# Tuning a nanobody against a sulfotransferase family protein

A leucine on a loop of the target, a sulfotransferase family protein, was the landmark of this site: both the framework and CDR3 of the starting nanobody rested against it. All structures and outcomes here were predicted by computation, and none was checked in the lab.

Target sequence: MKNNKHIAMWSCPRSRSTAMARAFEQLDECMVFDEPLFGAYLVKRGLDQPCEEREVGQYLEINHEKVIQKITGSLPEGVSFSFQKHQSKHALPEFGRNWLKSLNNFFLIRNPKEIILSYHKLYKKKLTMDHIGIEYHYNLFREIELLIGKKTVVIDSIDIVTNPRKVLLFLCSEFQIKFSEKMLTWEVNPKASKLLQIEKSPYSRGWYSNVLGSRGFIDKQQDLDFPEELNPLLEACMPYYNKLSQYRVTFNG

Starting nanobody: EVQLVESGGGLVQPGGSLTLSCAASGSTFSLYIMAWYRQAPGKKRELVAGIFSAGSTEYMDSVKGRFTISRDNAKNSVYLQMNSLRAEDTAVYYCAAIDVKVSPGKPLNVYWGQGTLVTVSS

The two are predicted to dock like this:
């Protein structure tokens, strides 16, 4: 019997989305798609994004209709559901919106201060709103709520690192997935990871190194000095984060 | 590094056909996503068609069914067959090679040809 349950996580870059993908790939019945729209995004709009993770060439599909058919379609024997790690800005308007109805969508958010700092560490040119993508993220959230007509789950990534068990239990309950303790840890060897599609790409090497070398959710926290020249970007991003945060699931204790 | 040389542009009447060719030299052609972009006066450069090394293609909506992109990895060449040409197809057409080998934190390498003019006019 064919199965087509699809769980789609939408995020900005640098939002701990790779760690979530690693957690779900621990489930034998789960197929993980890692930024499947990137190739199509790249050729249409992404050429001017000089510090993006790039999964191009032989490993990426560039035909958006084939991508959509695959991520909304039947799953292989032995696979009960897919978990899809998406960046919101890759879902271009010209790809249409109706196919989102076939997905169980949720949104991952992160404080833009942390996103900007994470990006700034790796990116040597001026950061812009387009690099952060929070406006696209908010607009897509609104479009999905209107399209589906139901409340869309929003998870703040800080809750993932402070209480990953509660977040995963919530998501598994929400999408009728059996939780497993093995979602909380994973093998250090990246050869077993479906994220190897991206790591094997000559474009993504090193971009995911912290997660690929980890055994679980990394508890990082420090209020690092925030460069003053990035304050205007932070101020431009914060309204969108604040709007999304109003929908955030609250975890106690 | 790769060098790209386009050919096949010219003047054609509405409803006519042209074949654009792009010859690549230098680096390994088979690893690149190859694409045709166009830029009309006063407009942004836009994707016309792209082709992945395994033969998968993507097109802008207005050219679907009229244009066909193909590649010949043995000859390091990419082609754009343009049929049923319209006045709005008038533009400078650029061949692009999108480098699939970059380091994180560095700019994406896209190599451009010099462009070939296509004019669709009565």
């Amino acid at each position: 019997m064919k199965n087509n349950k699809h769980i789609a996580m939408w995020s900005c870059p640098r939002s701990r989305s790779t760690a979530m993908a690693r957690a779900f790939e621990q489930l034998d019945e789960c197929m993980v798609f890692d930024e499947p729209l990137f190739g199509a995004y790249l050729v249409k709009r992404g050429l001017d994004q000089p510090c993006e993770e790039r999964e191009v060439g032989q490993y990426l599909e560039i035909n958006h209709e084939k991508v959509i058919q695959k991520i909304t379609g039947s799953l292989p024997e032995g696979v009960s559901f897919s978990f899809q790690k998406h960046q919101s800005k890759h879902a271009l308007p010209e790809f249409g919106r109706n196919w989102l109805k076939s997905l169980n969508n949720f949104f991952l958010i992160r404080n833009p201060k942390e996103i900007i700092l994470s990006y700034h560490k790796l990116y040597k040119k001026k950061l812009t709103m387009d690099h952060i993508g929070i406006e696209y993220h908010y607009n897509l959230f609104r479009e999905i709520e209107l399209l589906i007509g139901k409340k869309t789950v929003v998870i703040d990534s800080i809750d993932i690192v402070t209480n990953p068990r509660k977040v995963l239990l919530f998501l598994c309950s929400e999408f009728q997935i059996k939780f497993s303790e093995k979602m909380l840890t994973w093998e250090v060897n990246p050869k077993a990871s479906k994220l190897l599609q991206i790591e094997k790409s000559p474009y993504s090497r090193g971009w995911y190194s912290n997660v690929l070398g980890s055994r679980g959710f990394i508890d990082k926290q420090q209020d690092l000095d925030f460069p003053e020249e990035l304050n205007p970007l932070l101020e431009a991003c914060m309204p969108y984060y604040n709007k999304l945060s109003q929908y955030r699931v609250t975890f106690n204790g | 590094e790769v060098q790209l040389v386009e050919s096949g542009g010219g003047l054609v009447q509405p409803g006519g056909s042209l074949t654009l060719s792009c010859a690549a030299s230098g680096s390994t052609f088979s690893l690149y996503i190859m694409a045709w972009y166009r830029q009309a006066p006063g407009k942004k450069r836009e994707l016309v068609a792209g082709i992945f090394s395994a033969g998968s293609t993507e097109y802008m909506d207005s050219v679907k069914g009229r244009f066909t992109i193909s590649r010949d990895n043995a000859k390091n060449s990419v082609y754009l067959q343009m049929n049923s040409l319209r006045a709005e197809d008038t533009a400078v057409y650029y061949c692009a090679a999108i480098d699939v080998k970059v380091s994180p934190g560095k700019p994406l390498n896209v190599y451009w040809g010099q462009g070939t003019l296509v004019t669709v006019s009565s």

Numbering runs sequentially along each chain rather than following an antibody scheme.

## The CDR loops and their hydrophobic partners

Round 1 tried V102I, and predicted affinity was essentially unaltered. In CDR3, valine had leaned on target Y203, whereas the longer isoleucine met target C51, R54 and V56. Binder I33 also picked up target V43. This looked like an even exchange of contacts, and the starting design remained the running best.

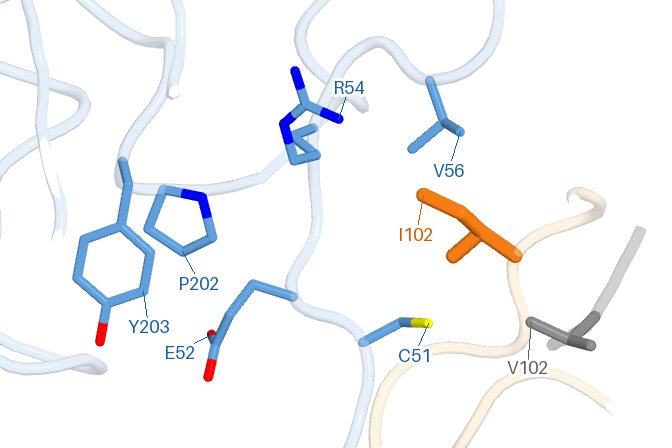
V102I beside target C51, R54, V56 and Y203, with the old side chain gray, the new one orange and target residues blue. Only one of the repeated predictions is pictured each time, with dashes for its possible hydrogen bonds; the text goes by what most predictions agree on, which may be fewer bonds.

The thing to know about I33L+F52Y, in round 2, was that it greatly weakened the modelled interaction. Binder I33 in CDR1 and F52 in CDR2 had shared target I62, with F52 also covering target L60. The variant had no reliable pose and was dropped. Either the shifted branch or the added hydroxyl may have disturbed that patch.

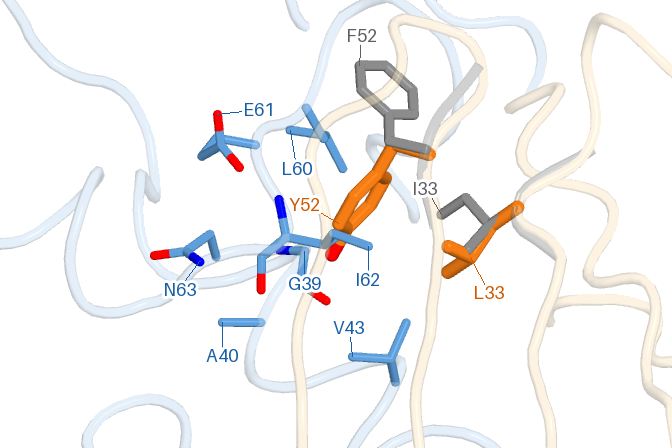
I33L+F52Y overlaid on the earlier pose, near target V43, L60, E61 and I62.

Once I98W+V102I was made in round 3, the binder was expected to grip far more loosely than the running best. Binder I98 had sat against the landmark leucine, target L47, and the variant could not be placed with confidence. Since V102I alone had been neutral, crowding by the bulky tryptophan was the likelier cause. Neither mutation was kept.

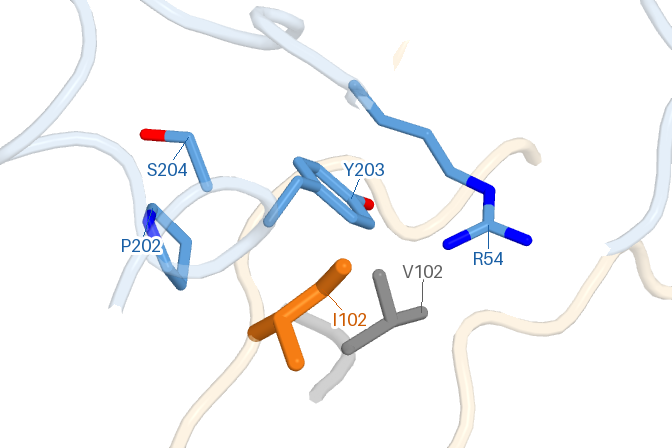
V102I superimposed on the earlier pose, with target R54, P202, Y203 and S204.

## The charged contact in CDR2

For E58H, in round 4, predicted affinity was badly compromised. Binder E58 had formed a salt bridge with target K44, hydrogen-bonded to the side chain and backbone of target H64, and lain against target I62 and N63. Histidine gave no convincing complex, plausibly because it lacked the carboxylate's charge and geometry. Glutamate stayed.

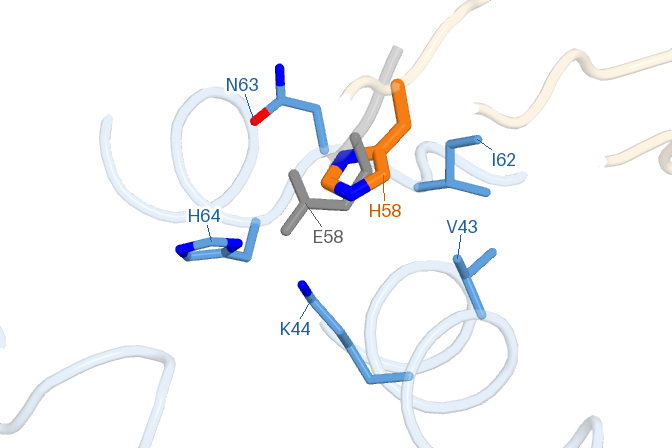
E58H among target K44, I62, N63 and H64.

## Along CDR3

Round 5 brought L108G, which sharply weakened the computed interaction. Binder L108 had made a hydrophobic contact with target L42, and with glycine no dependable binding mode emerged. Removing the side chain probably cost that packing and may also have loosened the loop. The mutation was discarded.

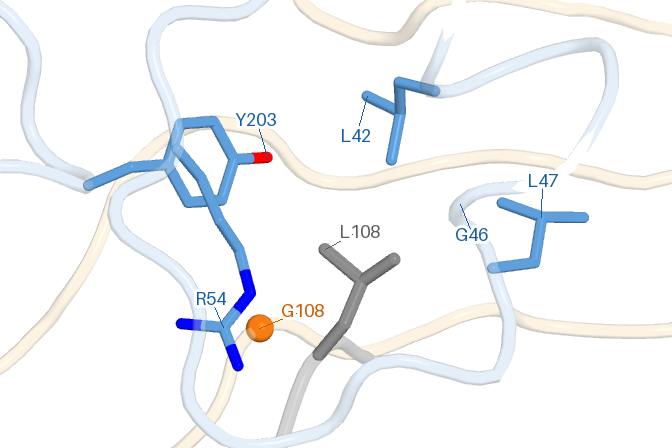
L108G laid over the earlier pose, near target L42, G46 and L47.

With V102P+L108V in round 6, the binder was predicted to grip far more tightly than the running best. Where leucine had reached only target L42, V108 met target L42, L47 and C51. P102 merely grazed target C51, E52, R54 and Y203, while binder K101 took over packing against Y203. Binder I33 gained target V43, and the backbone of binder G55 hydrogen-bonded to target K66.

Proline and beta-branched valine both restrict the backbone, so CDR3 may have settled into a better-fitting shape, though neither could be credited alone. This variant became the running best.

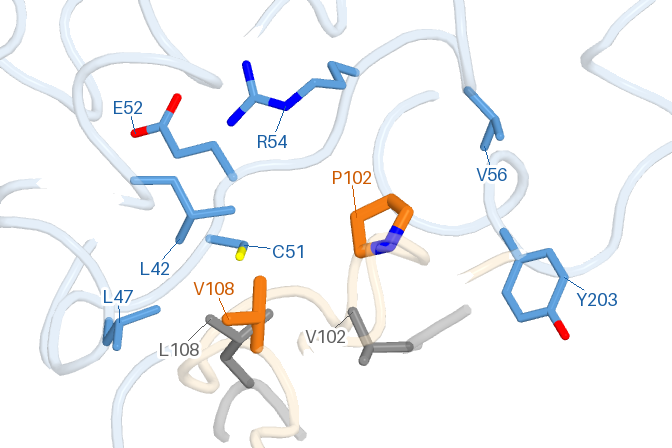
V102P+L108V with target L42, L47, C51, E52, R54 and Y203.

Predicted affinity fell with I51F+G105S in round 7. Binder position 51, in CDR2, only brushed target I62 with either side chain. G105 had skimmed target P50, C51, L122 and Y123, whereas S105 made a backbone-to-backbone hydrogen bond with target K124. The backbone bond to target C51 passed from binder K106 to S103, binder P107 traded target Q49 for K125, and binder G55 lost its bond to target K66. The rearranged loop may have fitted less well, and the pair was left behind.

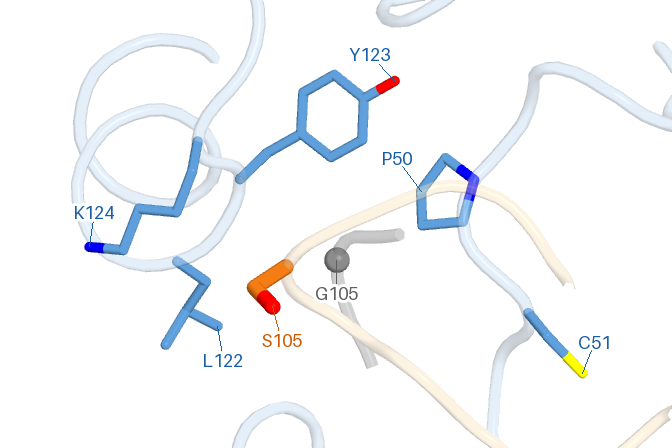
G105S near target P50, C51, L122, Y123 and K124.

The point about P104I, in round 8, was that it left the modelled interaction much as it was. Isoleucine turned proline's glancing contact with target L122 into proper packing, but the bond from binder G55 to target K66 disappeared. Gain and loss may have cancelled, and proline was retained.

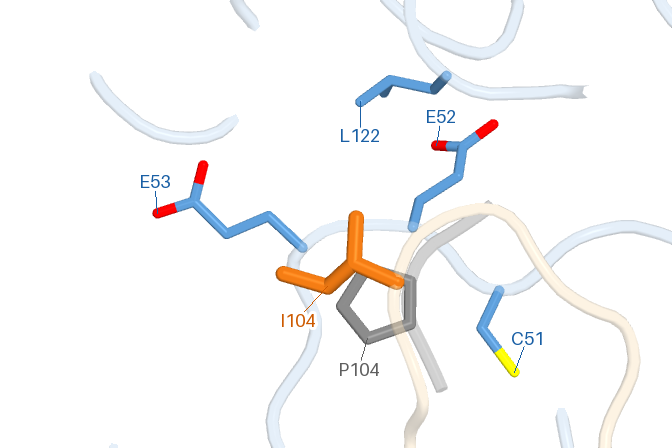
P104I beside target C51, E52, E53 and L122.

## Around target K44 and L47

Once E58T+V108Y went in for round 9, the expected grip was far looser than that of the running best. No trustworthy pose was found. Threonine could not supply the charge that binder E58 had offered target K44, and tyrosine may have been too large for the valine's place among target L42, L47 and C51. Either could explain the result, and both were dropped.

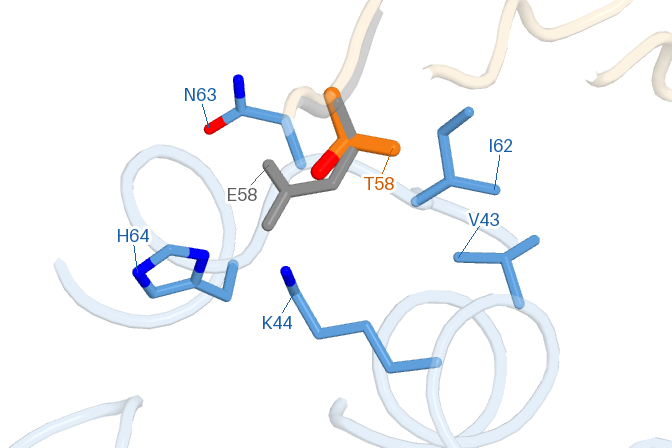
E58T overlaid on the earlier pose, with target K44, I62, N63 and H64.

In round 10, I98N left predicted affinity severely compromised. Isoleucine had given target L47 a nonpolar partner, and the asparagine variant could not be positioned reliably. An amide is costly to bury without hydrogen-bond partners, so polarity was a likelier problem than size. Isoleucine stayed.

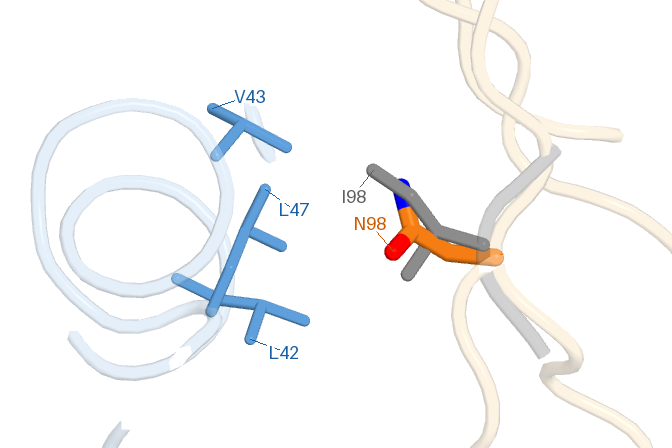
I98N superimposed on the earlier pose, facing target L42, V43 and L47.

The thing to know about E58F, in round 11, was that it greatly weakened the predicted interaction. A phenyl ring could reproduce neither the salt bridge to target K44 nor the hydrogen bond to target H64, and no credible complex emerged. Together with the histidine and threonine variants, this suggested that the carboxylate mattered. The running best was unchanged.

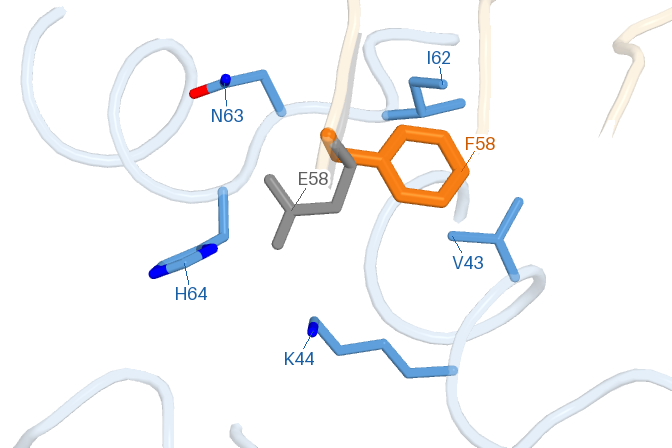
E58F laid over the earlier pose, among target K44, I62, N63 and H64.

## The CDR2 turn

With G55Y in round 12, the binder was expected to hold on far more loosely than the running best. The glycine backbone had hydrogen-bonded to target K66, while the variant's placement was uncertain. Glycine allows turn conformations that other residues find difficult, so tyrosine may have distorted CDR2. It was not kept.

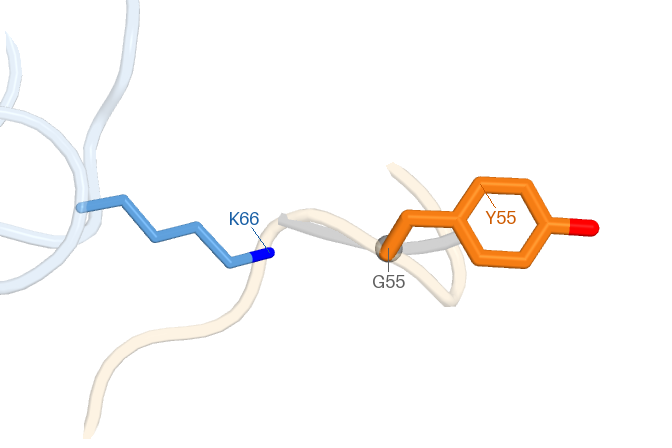
G55Y overlaid on the earlier pose, next to target K66.

Computed affinity dropped steeply with T57F in round 13. Binder T57 had bonded to target N63 through its backbone, and the variant lacked a reliable pose. Phenylalanine has the same backbone groups, so that contact alone did not explain the loss, although the ring might have shifted the strand. Threonine remained.

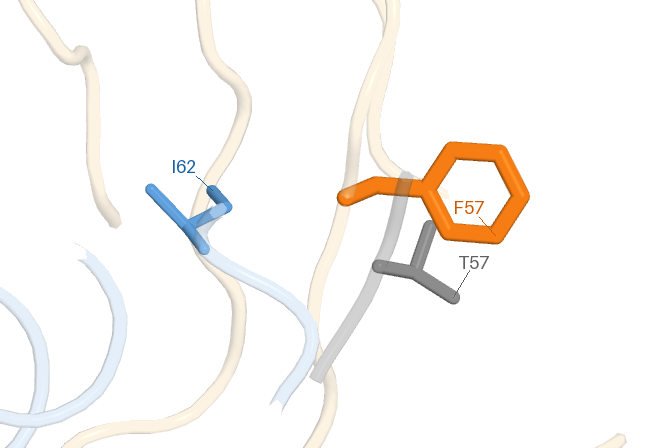
T57F with target I62.

Round 14 brought F52N, which strengthened the modelled interaction. Phenylalanine had rested on target L60 and I62. Asparagine kept the I62 contact, added target Y59 and hydrogen-bonded to the backbone of target L60. Nearby, binder A54 met target Y59, and binder S56 replaced G55 as the partner of target K66. A small amide seemed to suit this loop because it could satisfy an exposed backbone group while still packing. F52N joined the running best.

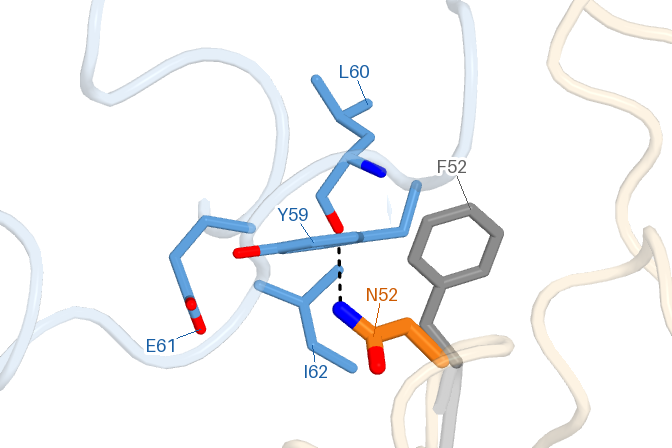
F52N beside target Y59, L60, E61 and I62.

Once S53N+Y59K was made in round 15, the predicted grip was about as tight as that of the running best. Binder S53 had only grazed target Q58 and Y59, whereas asparagine bonded to the Q58 backbone, perhaps gaining little over a bond to water. Binder position 59 held target K44 through its own backbone with either side chain. The pair was not carried forward.

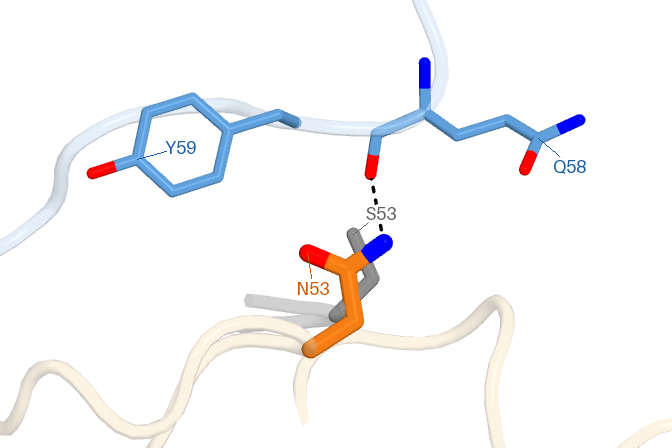
S53N near target Q58 and Y59.

## The base and tip of CDR3

For I98L+P104L, in round 16, predicted affinity was roughly unaltered. Binder L98 kept target L47 and added target L42, although binder V110 lost its contact with that same L47. L104 lay against target E52 and L122, where proline had only skimmed L122 and Y203. Similar aliphatic bulk at position 98 apparently served as well, and the running best stood.

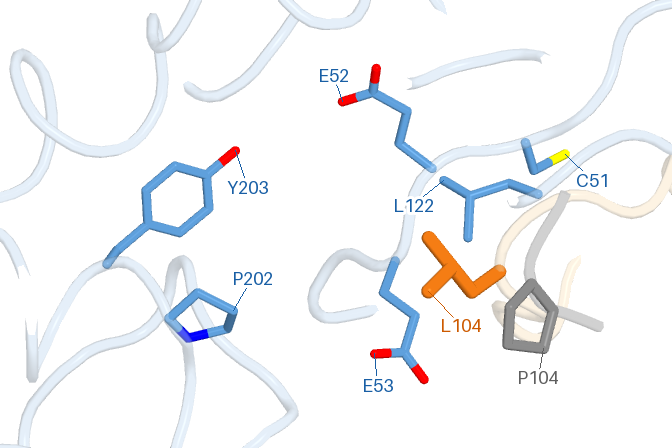
P104L with target E52, L122, P202 and Y203.

## What this target wants from a binder

The best design overall was the round 14 variant, carrying F52N+V102P+L108V, which was predicted to bind far better than the start.

Final nanobody: EVQLVESGGGLVQPGGSLTLSCAASGSTFSLYIMAWYRQAPGKKRELVAGINSAGSTEYMDSVKGRFTISRDNAKNSVYLQMNSLRAEDTAVYYCAAIDVKPSPGKPVNVYWGQGTLVTVSS

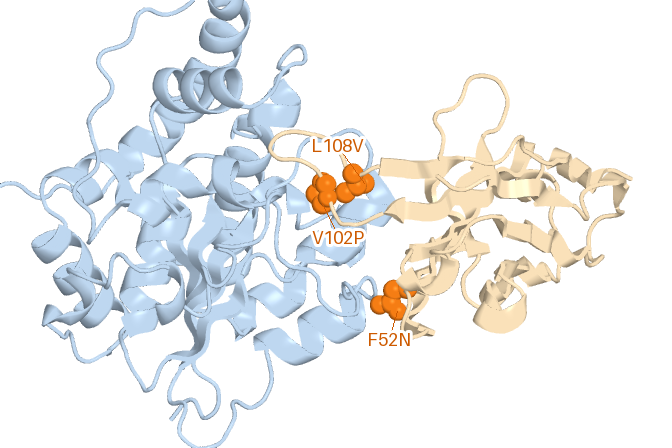
The whole final complex, with the target pale blue, the binder pale orange and the side chains changed by F52N+V102P+L108V as orange spheres.

The predictions favored a polar CDR2 laid along target residues 59 to 66. On the binder, that meant glutamate at 58 for target K44 and H64, asparagine at 52 for the target L60 backbone, and an undisturbed G55, S56 and T57 between them.

Around target L42 and L47, they favored moderate hydrophobic side chains: isoleucine or leucine at binder 98 and valine at 108, the latter together with proline at 102. Binder Y37, V110 and W112 completed that patch but were never varied.

The changes to avoid were removing the charge at binder 58, putting aromatic rings at 55 or 57, making 98 polar or very bulky, and stripping 108 to glycine. Extra contacts from binder positions 53 and 104 brought no predicted benefit in the variants tried.